# Mutations in a minibinder against a DUF2321 domain-containing protein

The target was a DUF2321 domain-containing protein from a Planctomycetota bacterium.

Target sequence: MAEYDVAQICPNRHVANDMHIDFPEFNKDFCEKCGEKTITQCPSCEKPIRGRLRESMSLSKFEPPAFCRFCGKVFPWTERKIIAAFELARLSQFAPKNSYF

Starting binder sequence: DSEEIKYEIVDFYQGKLEEGLKREGKEPEAVETAKNLVKFLQENRDKDAKQRAIQVLKIMKKKVKNPDERKIIEKLIFTVKQLN

Co-folded model of the target and the binder:
Amino acid sequence: MAEYDVAQICPNRHVANDMHIDFPEFNKDFCEKCGEKTITQCPSCEKPIRGRLRESMSLSKFEPPAFCRFCGKVFPWTERKIIAAFELARLSQFAPKNSYF
Amino acid sequence: DSEEIKYEIVDFYQGKLEEGLKREGKEPEAVETAKNLVKFLQENRDKDAKQRAIQVLKIMKKKVKNPDERKIIEKLIFTVKQLN
């Protein structure tokens, strides 16, 4: 039996179920917050997304991993965050950056 | 708001639950802590905390051997499921 469960997460980083295998009654095919389809596997290599440690009684908030531990590629919620940050940086350069003192 | 205080209280309950289940003869103390956790959740309607609490209570039930205490945990699980 694997030490960690599998996480079920939407592309906007909303956690539907951090114990997808052990608690299937909480599985949600679509995110209740944003409506996007949830995933349980890395889209690039199809390996499971690491969930919460099995048998843990921790009540702490589960934090989605930023990248796949098997292939190293960023997950969709990380990619979206990076794209949004880059877009904000691009928009800030439409201020008068070519002004001469 | 008081979200950081809520997590400190939850972390305190988590510590007491784990401690009570590691030591033989401490299961009644762990069950009492679980009752207090459920009372706290009834006052603090956090949907994500509800799901995790049910997971933790079910894990606790698997670890508790006393049948009367297991029935108490089952009733606690039912109580949390009825929270809106």

All structures and binding outcomes were predicted in silico, and none was measured.

## Round 1: Q14S + D48E + I59Y + K62R

With Q14S + D48E + I59Y + K62R, predicted binding stayed about level, so the starting design remained the template, the best design so far. Binder Y59 kept the isoleucine's contacts with target F23 and E55, exchanged target M57 for M19, and hydrogen-bonded to target D22. Binder S14 bonded to the backbone of target L59. These gains may have offset the losses, which included the salt bridges from binder D48 and K62 to target K33 and E55.

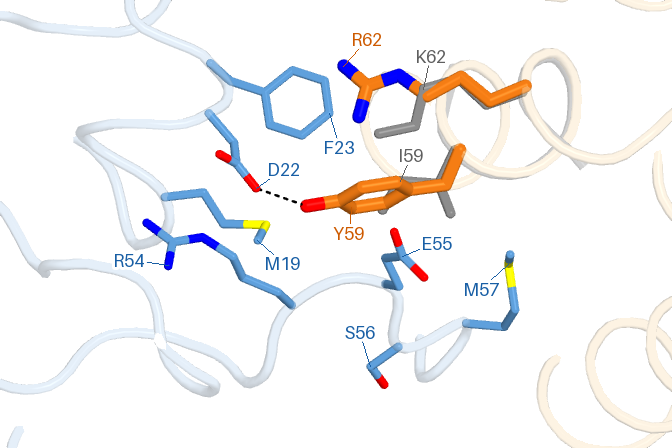
I59Y and K62R near target M19, D22, F23 and E55, with old side chains gray, new ones orange and target residues blue. Only one of the repeated predictions is pictured each time, with dashes for its possible hydrogen bonds; a bond that most other predictions lack is treated as absent in the text.

## Round 2: Q51R + K62I

When Q51R + K62I was introduced, binding was expected to be poorer. On helix 3, binder Q51 had hydrogen-bonded to target K28 and the backbone of target A16. Arginine traded these bonds for a salt bridge with target D18 and still touched target F26. Binder I62, being uncharged, lost the bridge to target E55. The template was kept.

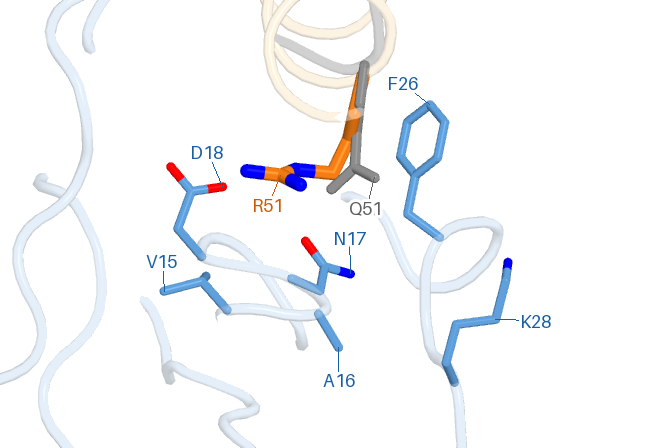
Q51R beside target A16, D18, F26 and K28.

## Round 3: R52N + M60A + K62M

R52N + M60A + K62M lowered predicted affinity sharply, left no reliable binding pose, and was discarded. Binder R52 had hydrogen-bonded to the backbone of target S56 and S58, which the shorter asparagine might not reach. The variant also gave up binder M60's slight contact with target M57 and the charge at binder position 62.

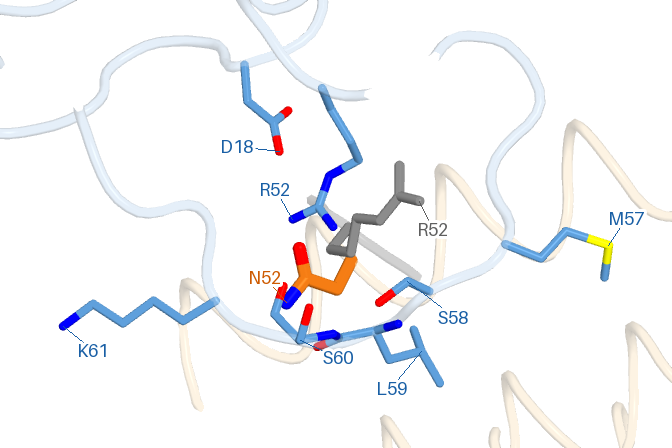
R52N, laid onto the template's pose, near target R52, M57, S58 and L59.

## Round 4: Y7F + F40E + V56L + I59E

For Y7F + F40E + V56L + I59E, computed binding fell steeply, no dependable pose emerged, and the template stood. Binder V56 had rested against target M57 and L59, and binder I59 against target F23, E55 and M57. Glutamate at 59 would bring a negative charge to a greasy patch beside an acid, a plausible penalty. Binder Y7 and F40 had made no lasting contact with the target.

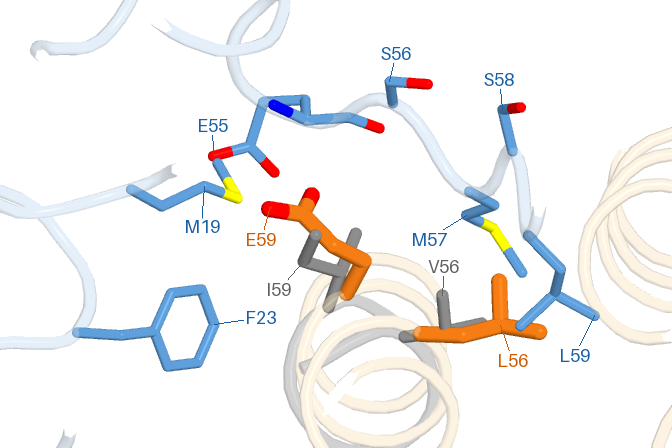
I59E and V56L, laid onto the template's pose, near target F23, E55, M57 and L59.

## Round 5: R52W + Q55H

With R52W + Q55H in place, binding was predicted to be far poorer, and the pair was dropped. Binder Q55 had lain against target M19, F23 and F26 while hydrogen-bonding to target N17 and D18. Rigid rings might reproduce neither that fit nor binder R52's backbone bonds, although the pose was too uncertain to tell.

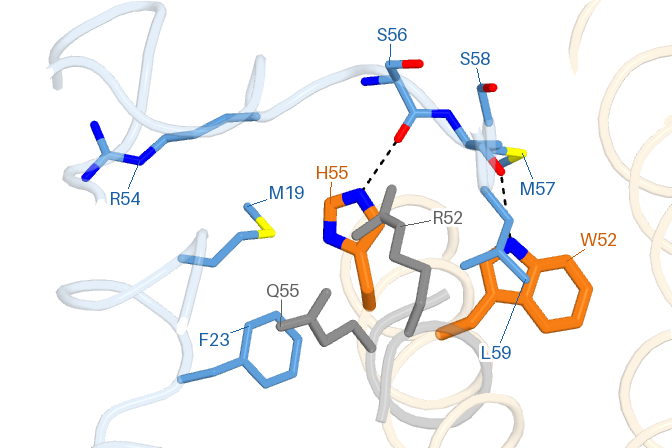
Q55H and R52W near target M19, F23, S56 and S58.

## Round 6: V10I + A53G + V56K

V10I + A53G + V56K greatly reduced modelled affinity, gave no trustworthy pose, and was not retained. All three original binder residues had touched target L59, though A53 only lightly. Lysine at 56 would put a charge against the nonpolar target M57 and L59, and glycine could loosen helix 3.

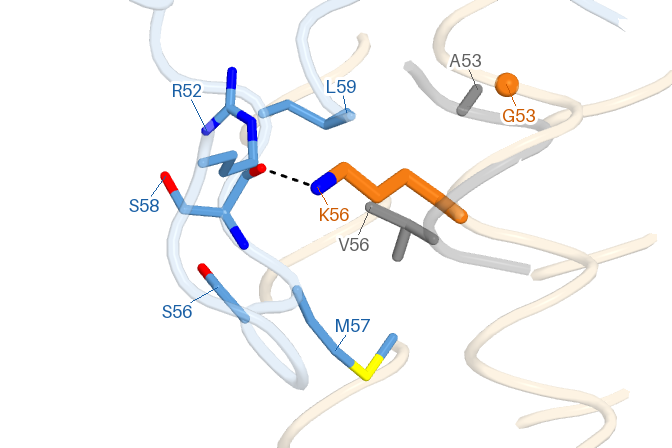
V56K and A53G near target M57, S58 and L59.

## Round 7: R52W + A53E + K62A

For R52W + A53E + K62A, predicted binding dropped far below that of the template, which was kept. The complex could not be modelled with confidence. As in round 5, the binder lost the arginine that bonded to the target backbone. It also acquired an acid near target L59 and lost the lysine that had paired with target E55.

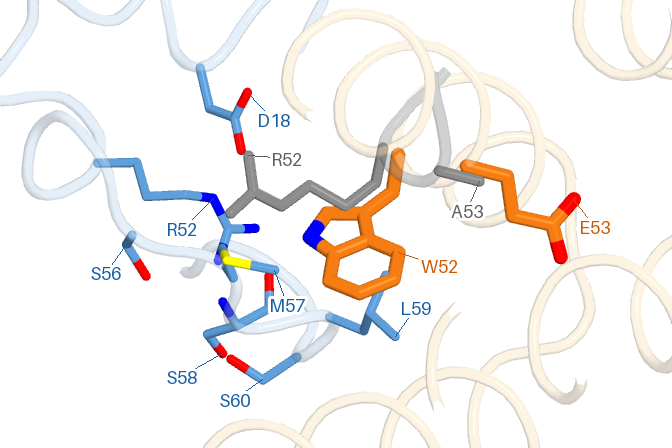
R52W and A53E, laid onto the template's pose, near target R52, S56, S58 and L59.

## Round 8: E18M + Q51V + Q55W + K62H

Once E18M + Q51V + Q55W + K62H was made, binding was expected to be much poorer, and the set was rejected. No reliable pose was found. Valine could not form binder Q51's side-chain hydrogen bonds, tryptophan may have been too bulky at 55, and histidine would poorly replace binder K62's charge. Binder E18 had only grazed target M57 and S58.

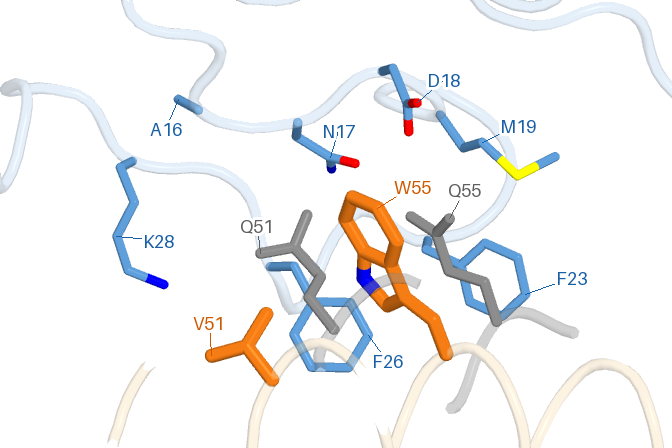
Q55W and Q51V near target A16, M19, F23, F26 and K28.

## Round 9: E18L + Q51H + M60L

E18L + Q51H + M60L lowered predicted affinity by a wide margin, leaving the template unchanged. Binder L18 and L60 both settled against target M57, which their predecessors had only brushed. Binder H51 still touched target F26 but lost the hydrogen bonds to target A16 and K28. The added nonpolar contact did not compensate, perhaps because those bonds helped position helix 3.

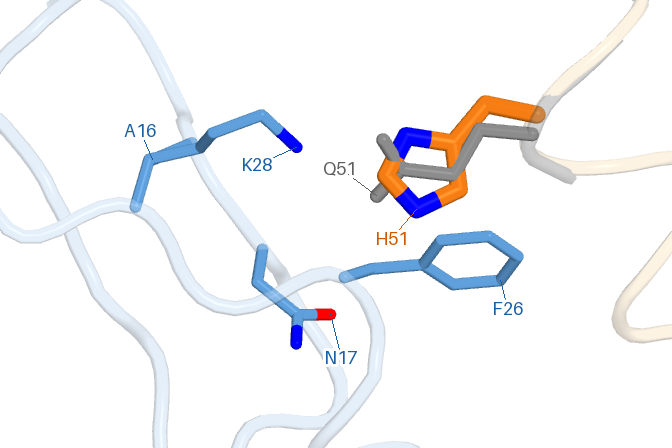
Q51H beside target A16, N17, F26 and K28.

## Round 10: L41F + Q51R + K58E

With L41F + Q51R + K58E, computed binding was essentially unchanged, and the template stood. Binder R51 again paired with target D18, but unlike in round 2 it kept the bond to the backbone of target A16. Binder E58 lost the salt bridge to target E25 while still touching target F23, and binder F41 made no lasting contact. Arginine at 51 was therefore tolerable in this setting.

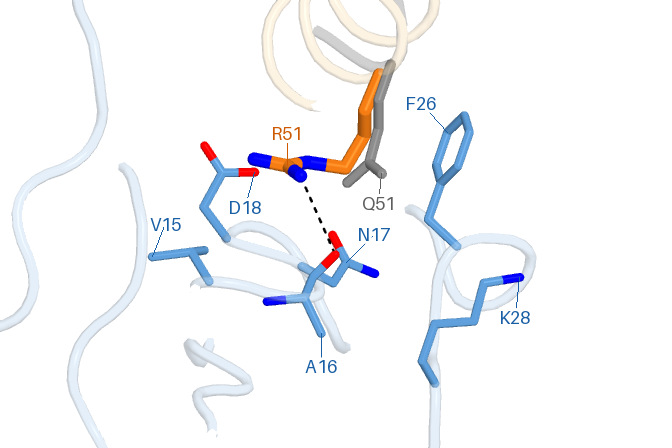
Q51R beside target A16, N17, D18 and F26.

## Round 11: Q51R + Q55K + V56L + I59E

When Q51R + Q55K + V56L + I59E was introduced, binding was predicted to be far poorer, with no credible pose, and the set was dropped. Binder positions 55 and 59 had both touched target F23, and both now carried charges. V56L + I59E had also appeared in round 4, which cast suspicion on that pair without separating its members.

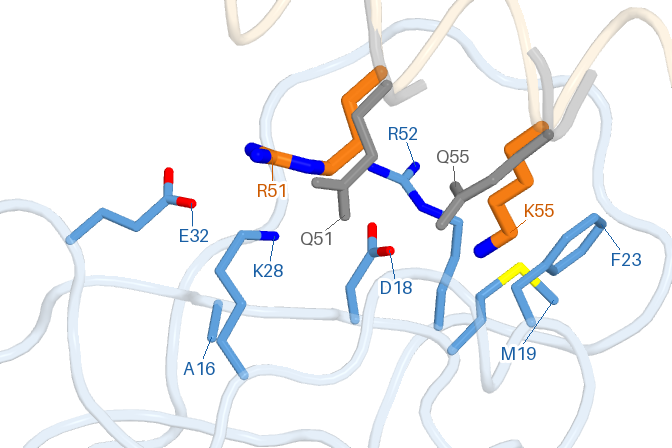
Q55K and Q51R, laid onto the template's pose, near target D18, M19, F23 and K28.

## Round 12: Q14L + L21Y + Q55E

Q14L + L21Y + Q55E raised predicted affinity, and this variant became the template. Binder E55 stayed against target M19, F23 and F26, but lost glutamine's hydrogen bonds and sat near the similarly charged target D18. On helix 1, binder positions 10, 14 and 21 lost their target contacts, while F40 on helix 2 reached target L59. Binder Q51 switched its hydrogen bonds to target N17. These contacts did not readily explain the gain.

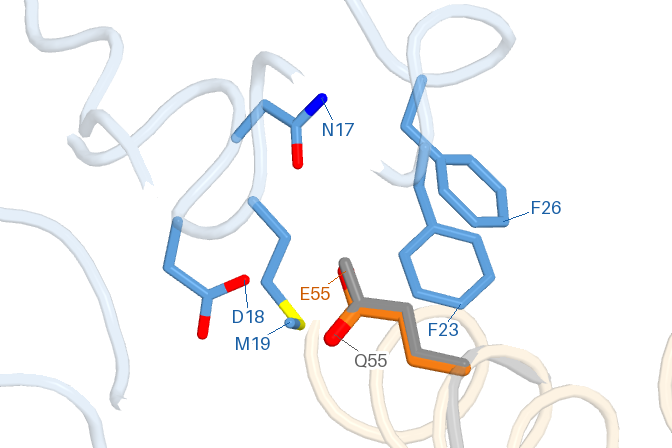
Q55E beside target N17, D18, M19, F23 and F26.

## Round 13: E19M + F40Y + E55M + T79L

With E19M + F40Y + E55M + T79L, predicted binding went up, and all four mutations were carried forward. Binder M55 kept the contacts with target M19, F23 and F26 without placing an acid near target D18. A flexible, nonpolar side chain plausibly suited this patch, though its effect was not isolated. Binder Y40 still touched target L59, and helix 2 engaged further, with binder E29 and A30 meeting target M57 and binder T33 meeting target L59. Binder M19 and L79 made no persistent target contact.

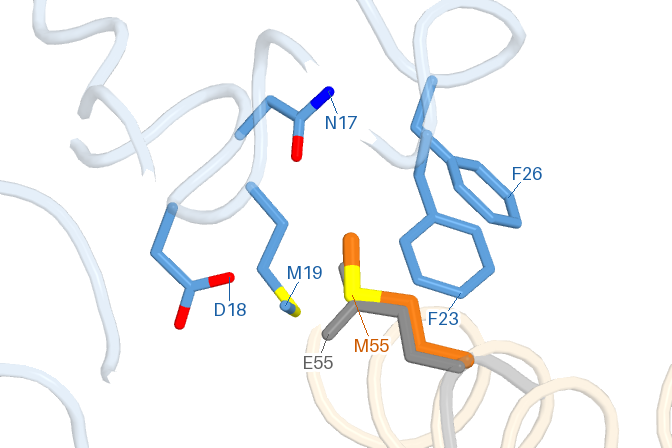
E55M beside target D18, M19, F23 and F26.

## Round 14: T33I + D48S + M55R + K75T

Once T33I + D48S + M55R + K75T was made, binding was expected to be much poorer, so the round 13 template was kept. The pose shifted, and binder R55 left target F26 for the backbone of target S56 and S58, near the positive target R52. Binder I33 could not keep threonine's hydrogen bond to the backbone of target M57, and binder E29 and A30 also lost that residue. Binder S48 gave up the bridge to target K33, while binder position 75 stayed out of contact. New helix 1 contacts apparently did not offset these losses.

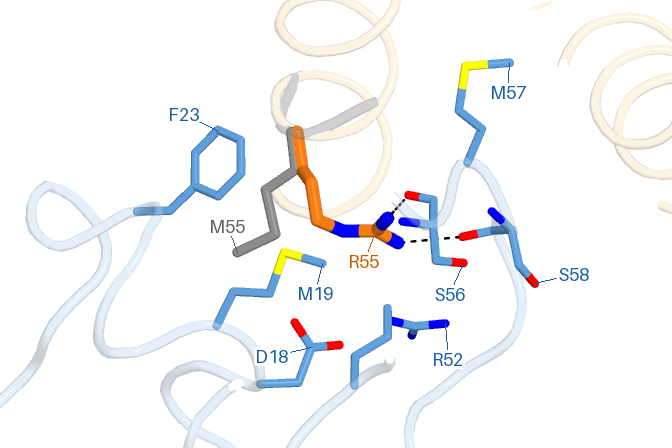
M55R near target M19, F23, R52, S56 and S58.

## Round 15: Y13H + Y21L

Y13H + Y21L raised modelled affinity and gave a new template, with the original leucine restored at binder position 21. Neither helix 1 position held a target contact before or after, so the effect was probably indirect. Binder I59 gained contact with target M19 and binder K63 bonded to the backbone of target E55, while binder T33 lost target L59.

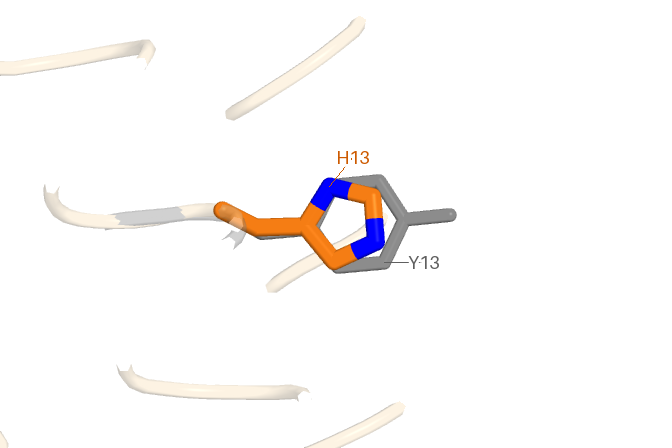
Y13H, with no target residue close enough to be drawn.

## Round 16: R52L + K63Q

For R52L + K63Q, predicted binding fell steeply, and the template was kept. The pose shifted, and binder L52, unable to replace arginine's bonds to the backbone of target S56 and S58, lay against target I82 instead. Binder Q63 lost lysine's contacts with target E55 and M57, and binder E29 and I59 also left target M57. Removing the charge adjacent to target R52 brought no net benefit.

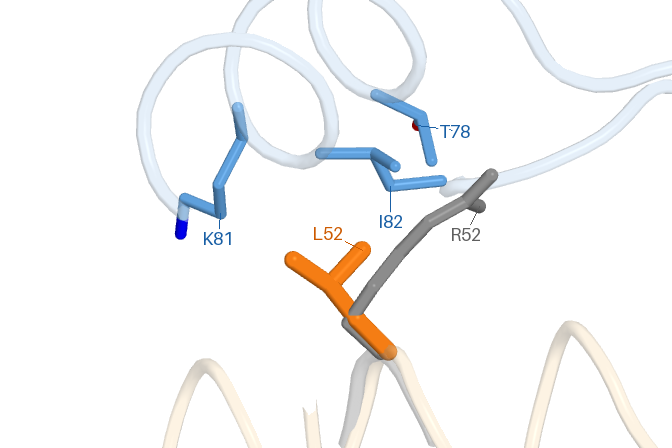
R52L, with the old binder laid onto the new pose, near target T78, K81 and I82.

## Final design

The round 15 design was the best overall, with a confidently modelled interface and predicted binding far better than at the start. It carried Y13H + Q14L + E19M + F40Y + Q55M + T79L.

Final binder sequence: DSEEIKYEIVDFHLGKLEMGLKREGKEPEAVETAKNLVKYLQENRDKDAKQRAIMVLKIMKKKVKNPDERKIIEKLIFLVKQLN

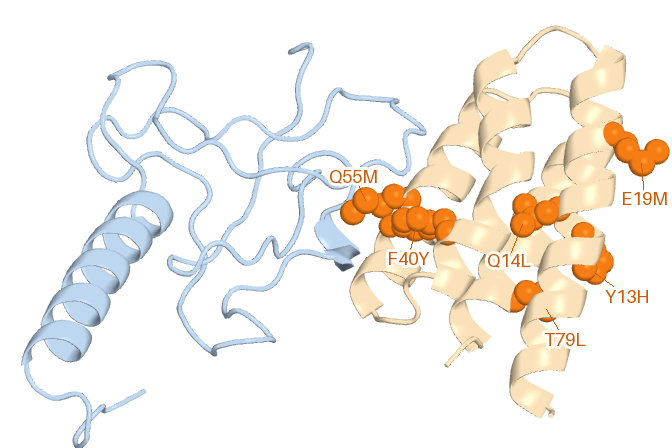
The final complex, with the target pale blue, the binder pale orange and side chains that differ from the start as orange spheres.

## What the predictions favored

The predictions favored an interface carried by binder helix 3 and supported by helix 2. Target M19, F23 and F26 were covered by nonpolar side chains, chiefly binder I54, M55 and I59. Target M57 was enclosed by binder A30, V56, I59 and M60, and target L59 by binder L37 and Y40. Because mutations always came in groups, the preference at any one position remained an inference.

The favored polar anchors were binder R52, bonded to the backbone of target S56 and S58, and binder Q51, bonded to target A16 and K28. Binder E29, T33 and K63 added bonds to the backbone of the same target loop that held M57. Binder K47, D48, K58 and K62 paired with target E32, K33, E25 and E55, respectively, although the last three bridges could be lost in variants of comparable predicted affinity.

The clearest change to avoid was replacing binder R52, since every variant that did so was predicted to bind far worse. The predictions also disfavored variants with rings or positive charges at binder position 55, leucine or lysine at 56, glutamate at 59, or valine or histidine at 51. They favored flexible, nonpolar cover for the target's methionines and phenylalanines, with the hydrogen bonds to its loop backbone preserved.